Scientist: The target is valyl-tRNA synthetase from Alphaproteobacteria, possibly just one domain of it. The site spans helices, strands and loops, and the design is an 86-residue minibinder.

Target sequence: MEINTVNPRDFQVIQGYGDGGFRISGQRHEGPVLVLPSRTLAWPVFDLAAATAESFSALADERPPIEVLLLGTGARMRTIAPSLRRALRDLYGVTVEVMDSGAACRTYNVLVAELRPVAAALLATGP

Starting binder: MSDEDREVLDAAGDLTPTRKRIVKILLRRLKEFPVNVENDSGEMVPVMESAAQIARAAKGLSPDVKAAELFSKLSDVLDQAIRAAQ

Here is the predicted structure of the unmutated complex.
Amino acid sequence: MEINTVNPRDFQVIQGYGDGGFRISGQRHEGPVLVLPSRTLAWPVFDLAAATAESFSALADERPPIEVLLLGTGARMRTIAPSLRRALRDLYGVTVEVMDSGAACRTYNVLVAELRPVAAALLATGP
Amino acid sequence: MSDEDREVLDAAGDLTPTRKRIVKILLRRLKEFPVNVENDSGEMVPVMESAAQIARAAKGLSPDVKAAELFSKLSDVLDQAIRAAQ
């Protein structure tokens, strides 16, 4: 009988933020990012007002399906249009929680460590 | 349940089920660390006293702002607590 040891889940961990970017799982990322448990992607959304449901399309590919999307709006909390919130729920099944990007980084790390299907879409906090 | 636990849960009482679940996860993790952390005043206090101070400060905020404040501050305390325990 072979003992099957379950390796710890190799999920992305946000290690730092600032100076226009993020350190995630040992790598520096410049500008906005979309952080999934499986991978980190450059996220070409530099202005929250320009974000559309298509801006989050990588959510559709993640398994298990993401349930909570943490939206880090930069240095300060900003709001999103109700229509965008509804579209993200309808297209990807996510509940969106909006907060400043620092809070999103810390909350993501807590939830992913609890094996929750969470993602973080993060605007940078600036210089 | 301690008075500090109750204060955090009471502050979250008007939040959506998803937000309450996030707060409860944070609270459960915070209770694992019987250490002191630095609060907003620069004082070293027990983790759960810091959490209660955060909850009291957030109590009058609108639900969306309160949720963001609770996530921001409680997750910061947890990060500090983990570092202090290592």
């Amino acid at each position: 009988m072979e003992i099957n040891t379950v390796n710890p889940r190799d999920f992305q961990v946000i290690q730092g933020y600032g100076d226009g970017g993020f350190r995630i799982s040992g790598q520096r990322h410049e500008g906005p990012v979309l952080v999934l448990p499986s991978r980190t992607l450059a996220w070409p959304v530099f202005d929250l007002a320009a974000a559309t449901a298509e801006s989050f399309s990588a959510l559709a590919d993640e398994r298990p399906p993401i349930e909570v999307l943490l939206l880090g709006t930069g240095a300060r909390m900003r709001t999103i249009a109700p229509s965008l919130r509804r579209a993200l729920r309808d297209l990807y099944g996510v509940t969106v929680e909006v907060m400043d990007s620092g809070a999103a980084c810390r909350t993501y790390n807590v939830l992913v460590a609890e094996l929750r299907p969470v993602a973080a879409a993060l605007l940078a906090t600036g210089p | 349940m301690s008075d500090e636990d109750r204060e955090v849960l009471d502050a979250a009482g008007d939040l959506t089920p998803t937000r309450k679940r996030i707060v409860k996860i944070l609270l459960r993790r915070l209770k694992e660390f019987p250490v002191n952390v630095e609060n907003d005043s620069g004082e070293m206090v027990p983790v759960m006293e810091s959490a209660a101070q955060i909850a009291r400060a957030a109590k009058g905020l609108s639900p969306d702002v309160k949720a963001a404040e609770l996530f921001s501050k409680l997750s910061d305390v947890l990060d500090q607590a983990i570092r202090a325990a290592q």

How do they meet?

Colleague: Nothing here comes from an assay: structures and binding effects alike are model predictions. The target offers nonpolar residues such as Met77, Met99, Val110 and Leu111 among charged ones, including Arg85, Glu97 and Arg106. The binder faces them with helices 2 and 4. Each round is compared with the baseline, the best design so far.

Scientist: What does S75Y do in helix 4?

Colleague: The modelled interaction gets much weaker. Binder Ser75 rests against target Arg106 and hydrogen-bonds to it. Tyrosine still touches Arg106 but bonds to target Thr107 instead. Helix 2 gains some contacts and loses others, and binder Ser72 loses its backbone bond to Arg106, suggesting that the ring shifts the whole binder.

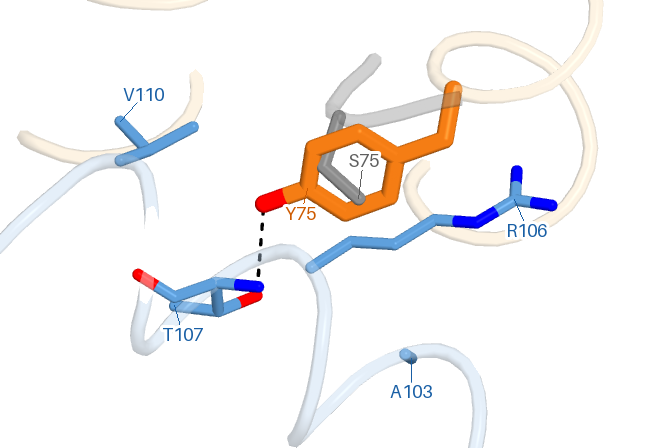
S75Y is shown with the old side chain gray, the new one orange, and target Ala103, Arg106, Thr107 and Val110 blue. These views use one predicted model apiece and draw its polar contacts as dashes; the discussion ignores those that don't recur across predictions.

Scientist: And F71G, a turn away?

Colleague: It scores far below the baseline. Binder Phe71 lies against target Glu97 and Met99, whereas the glycine variant cannot be placed reliably. Removing the ring probably leaves a gap, and glycine may also loosen the helix.

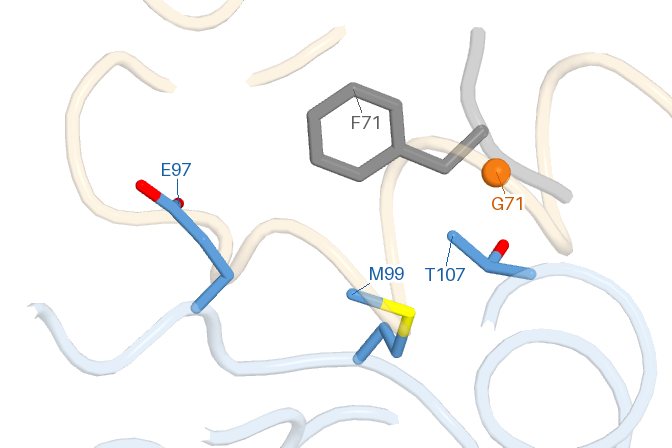
The F71G variant is laid onto the earlier pose beside target Glu97, Met99 and Thr107.

Scientist: How does S75W fare?

Colleague: It scores below the baseline. Tryptophan touches target Ala103, Arg106 and Val110, trading serine's hydrogen bond with Arg106 for one with Thr107. Meanwhile, binder Ile22 and Leu26 lose their hold on target Leu111 and Val110. The added surface seems to come at the expense of helix 2.

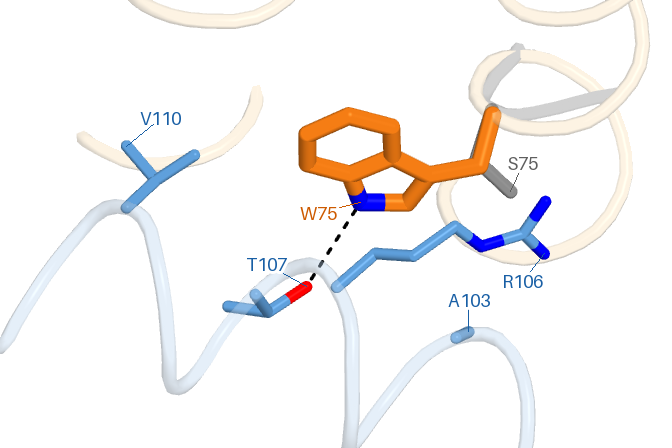
S75W appears near target Ala103, Arg106, Thr107 and Val110, with the old binder laid onto the new pose.

Scientist: What about R19Y in helix 2?

Colleague: Predicted binding is much weaker. Binder Arg19 leans on target Glu97 and forms a salt bridge with it. With tyrosine, no dependable arrangement emerges. The charge is gone, and a rigid ring may fit poorly here, but this round cannot separate those effects.

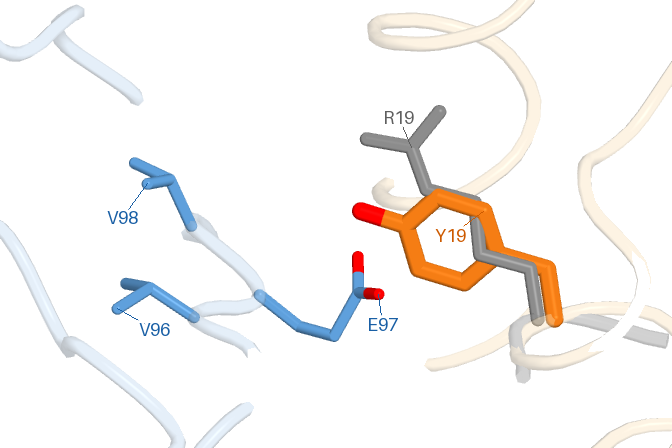
The R19Y variant is laid onto the earlier pose by target Val96, Glu97 and Val98.

Scientist: What happens with D64E in helix 4?

Colleague: The modelled interaction gets stronger, and D64E joins the baseline. Binder Asp64 has no consistent partner on the target, while glutamate touches target Met77 and forms a salt bridge with Arg85. The charge is the same, so the extra methylene probably supplies the reach.

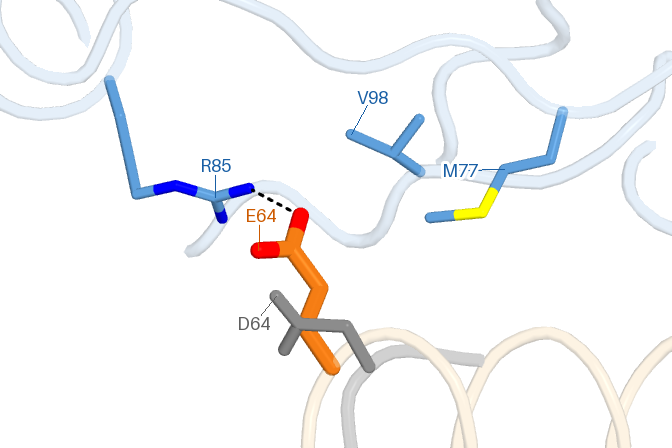
D64E is shown with target Met77, Arg85 and Val98.

Scientist: And E64W at that same position?

Colleague: That scores far below the new baseline. Tryptophan keeps the contact with target Met77 but cannot form the salt bridge to Arg85, and binder Ala68 parts from target Met99. Nonpolar bulk appears to be a poor substitute for the charge pair.

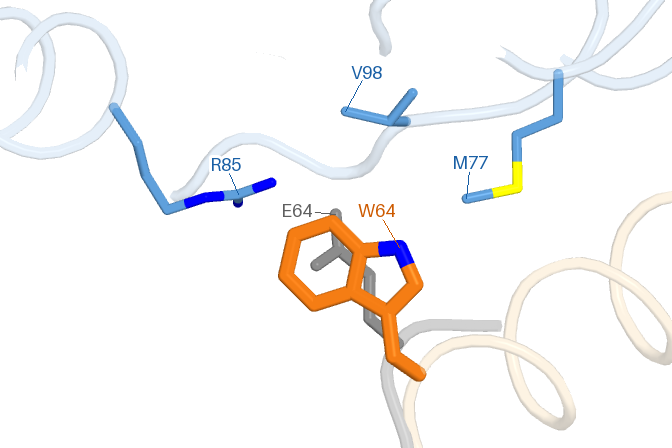
E64W is drawn beside target Met77, Arg85 and Val98.

Scientist: Back in helix 2, what does I25F do?

Colleague: It makes the modelled interaction much weaker. Binder Ile25 nestles against target Leu111 and Glu114, but the phenylalanine variant has no trustworthy placement. Both side chains are hydrophobic, so the ring's size or shape is the likely difficulty.

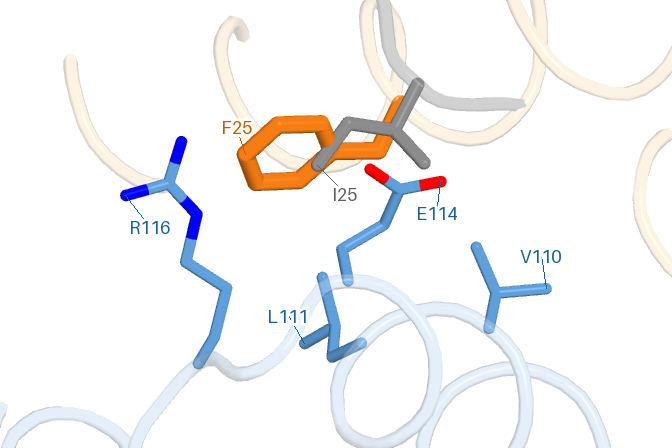
I25F is shown among target Val110, Leu111, Glu114 and Arg116.

Scientist: How about L26V next door?

Colleague: It scores below the baseline. Binder Leu26 sits against target Val110, which valine only grazes. Being one carbon shorter, valine probably cannot close the distance, and it is also less suited to a helix.

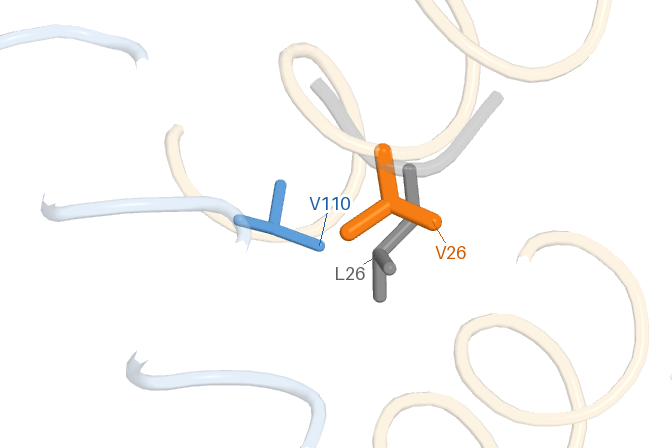
L26V is drawn opposite target Val110.

Scientist: What comes of S75Q?

Colleague: A much weaker modelled interaction. Glutamine stays against target Arg106 but, like the aromatic replacements, hydrogen-bonds to Thr107 instead. New contacts appear around helix 2, while binder Ala68 loses target Met99. Polarity alone seems insufficient, and serine's short reach may be what suits this spot.

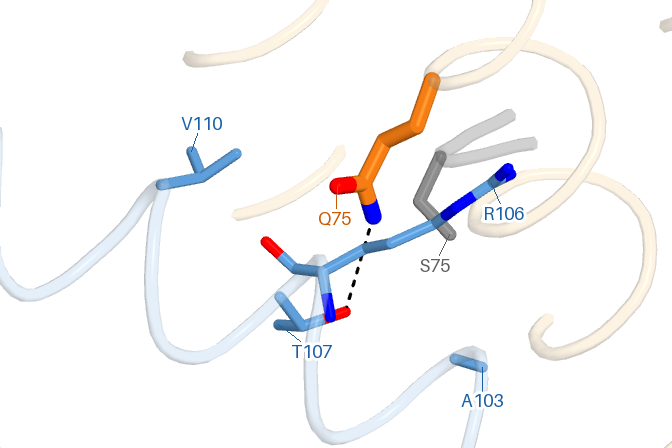
S75Q appears with target Ala103, Arg106, Thr107 and Val110.

Scientist: Where does I22M, in helix 2, land?

Colleague: Below the baseline. Binder Ile22 contacts target Leu111, and methionine keeps that contact while adding Glu97. The contacts do not explain the drop, though isoleucine's compact, branched shape may fit better.

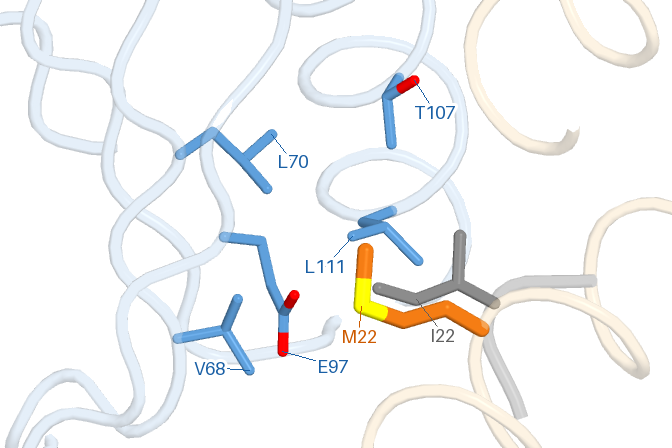
I22M is shown amid target Val68, Leu70, Glu97, Thr107 and Leu111.

Scientist: And I22L?

Colleague: Predicted binding gets much weaker. Leucine also touches target Glu97 and Leu111, but binder Leu26 loses target Val110 and binder Ala68 loses target Met99. Leucine and isoleucine are the same size, so moving the branch point apparently disturbs the seating of both helices.

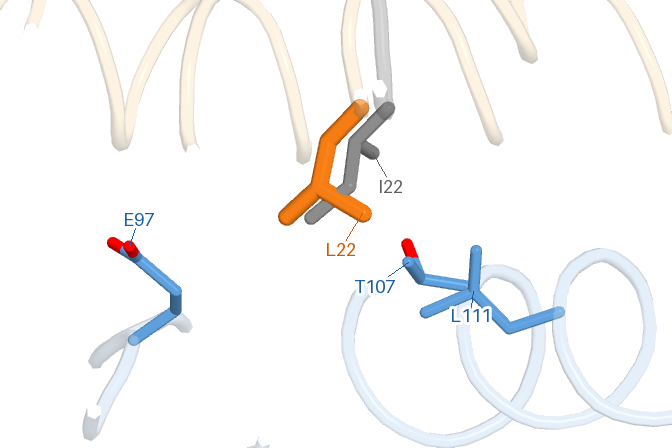
I22L is drawn with target Glu97, Thr107 and Leu111.

Scientist: What does S72N do in helix 4?

Colleague: It scores far below the baseline. Binder Ser72 hydrogen-bonds to target Asp100 and, through its backbone, to Arg106. Asparagine exchanges both bonds for a contact with target Ala103. Binder Glu64 and Leu26 lose their partners too, so even this modest enlargement may push the helix out of place.

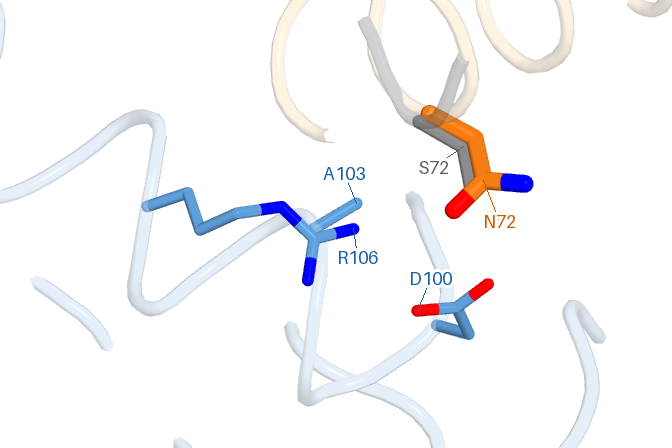
S72N appears beside target Asp100, Ala103 and Arg106.

Scientist: And D76Y, one turn along?

Colleague: This mutation scores above the baseline and is carried forward with D64E. Both aspartate and tyrosine lie against target Arg106, so the contacts alone don't account for the gain. An aromatic ring can offer arginine a broad face and a cation–pi attraction, which is one plausible reason.

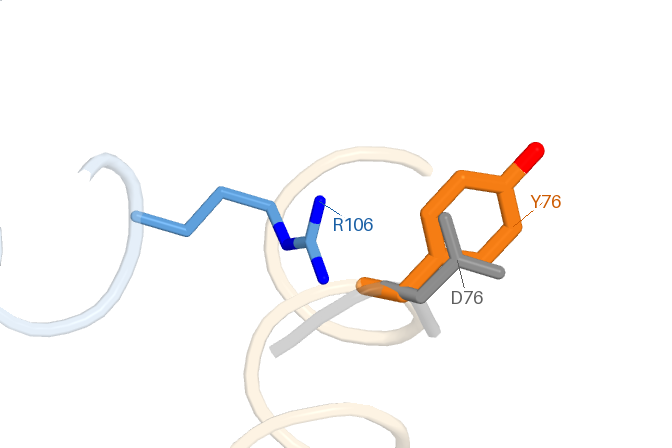
D76Y is shown next to target Arg106.

Scientist: What is the effect of S75E?

Colleague: The modelled interaction becomes far weaker. Binder Ser75 has its hydrogen bond to target Arg106, whereas the glutamate variant's position is uncertain. An acid near arginine might look attractive, but as with the other larger replacements, there may be too little room.

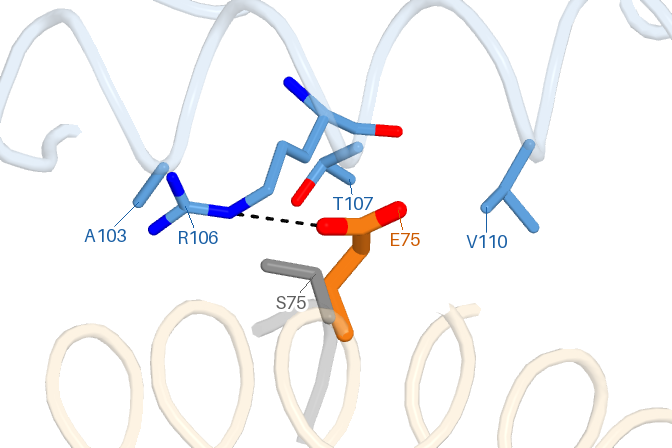
S75E is drawn near target Ala103, Arg106, Thr107 and Val110.

Scientist: How does T18Y do, early in helix 2?

Colleague: It scores below the baseline. Binder Thr18 touches target Thr95, while tyrosine reaches target Val68 and Glu67, hydrogen-bonding to the latter. However, binder Ile25 loses target Leu111 and Arg116, and binder Glu64 loses target Met77. Those losses presumably outweigh the local gains.

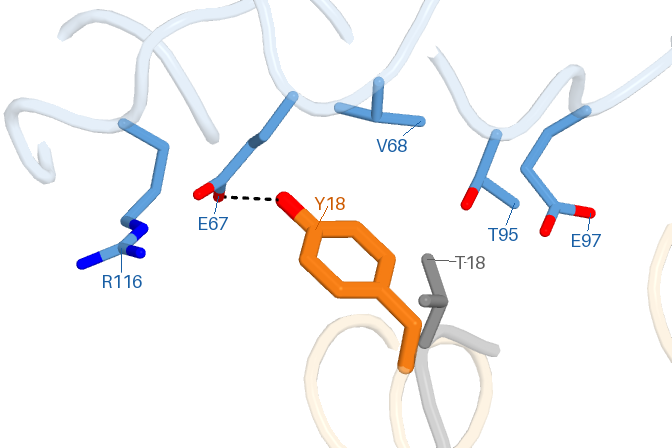
T18Y appears with target Glu67, Val68, Thr95, Glu97 and Arg116.

Scientist: What about L26Q?

Colleague: Predicted binding is far weaker. Leucine's close contact with target Val110 gives way to a light brush against Thr107 and Val110, and binder Ala68 separates from target Met99. A polar amide is probably a poor match for valine's hydrocarbon surface.

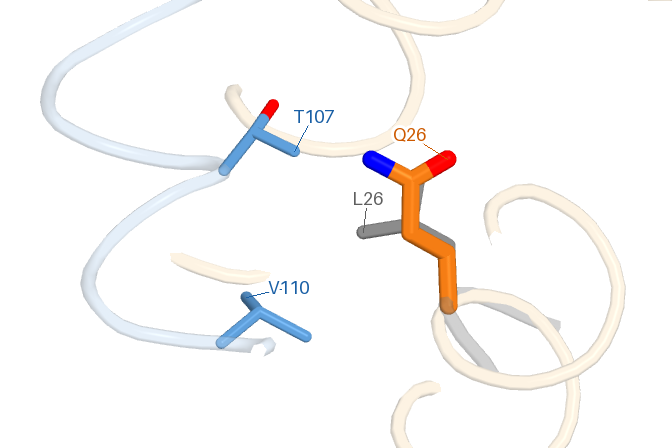
L26Q is shown beside target Thr107 and Val110.

Scientist: And L26V again, now with D76Y present?

Colleague: Once more it scores below the baseline. Valine again only skims target Val110, where leucine makes full contact. The mutation in helix 4 apparently does not relieve the need for reach in helix 2.

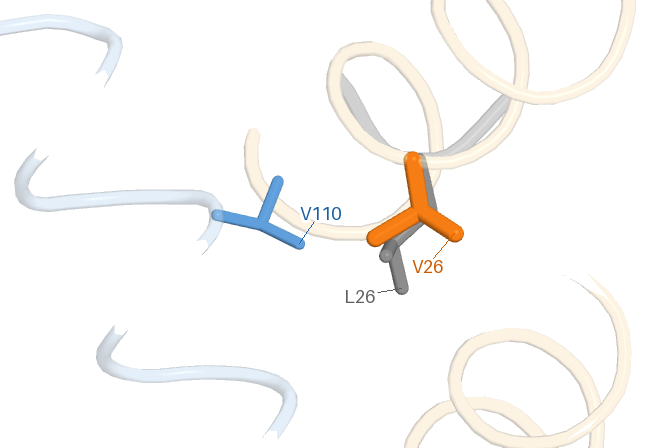
L26V is pictured with target Val110.

Scientist: What does R19A do?

Colleague: The modelled interaction gets stronger, and R19A is kept. Binder Arg19 forms a salt bridge with target Glu97 but also lies near the positive target Arg85. Alanine gives up the bridge, removes that like-charge pairing and bonds to Glu97 through its backbone. Binder Thr16 gains a hydrogen bond to Glu97, while binder Thr18 and Ile22 gain contacts with target Val68 and Glu97, respectively. Tyrosine also removes the charge yet fares badly on the starting design, so small size probably matters too.

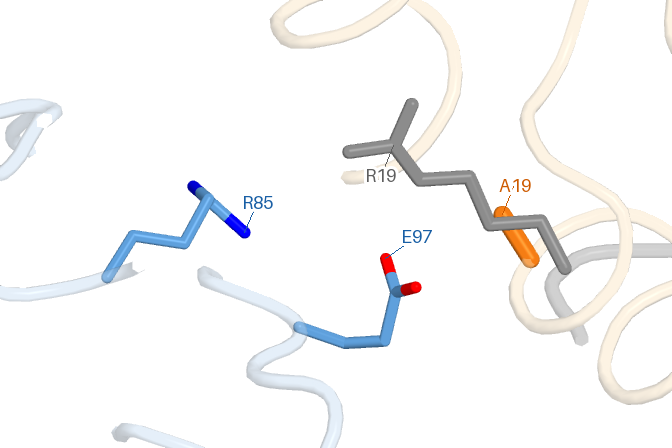
R19A is drawn with target Arg85 and Glu97.

Scientist: Which design comes out best overall?

Colleague: D64E+D76Y+R19A, which scores far above the start and has a confidently predicted interface.

Its sequence is: MSDEDREVLDAAGDLTPTAKRIVKILLRRLKEFPVNVENDSGEMVPVMESAAQIARAAKGLSPEVKAAELFSKLSYVLDQAIRAAQ

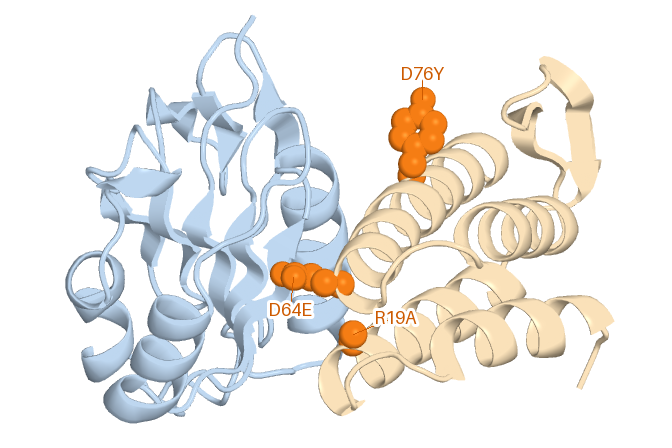
The whole complex shows the target in pale blue and the binder in pale orange, with the side chains of D64E+D76Y+R19A as orange spheres.

Scientist: So what does this target want from a binder?

Colleague: On binder helix 2, the predictions favor aliphatic side chains of particular shapes: Ile22 and Ile25 against target Leu111, and Leu26 long enough to reach target Val110. Near target Glu97 they favor compact binder residues, Thr18 and Ala19, with hydrogen bonds from the Ala19 backbone and from Thr16 in the adjoining loop.

On binder helix 4, they favor Glu64, an acid that reaches target Arg85, with Ala68 and the Phe71 ring covering target Met99. Around target Arg106, they favor small hydrogen-bonding serines at binder positions 72 and 75 and a tyrosine at 76.

They argue against enlarging either serine, putting aromatic rings at binder positions 18, 19, 25 or 64, replacing Phe71 with glycine, reshaping Ile22, or making Leu26 shorter or polar. An added contact is best judged by what happens across both helices, since several variants gain one locally while their predicted binding weakens.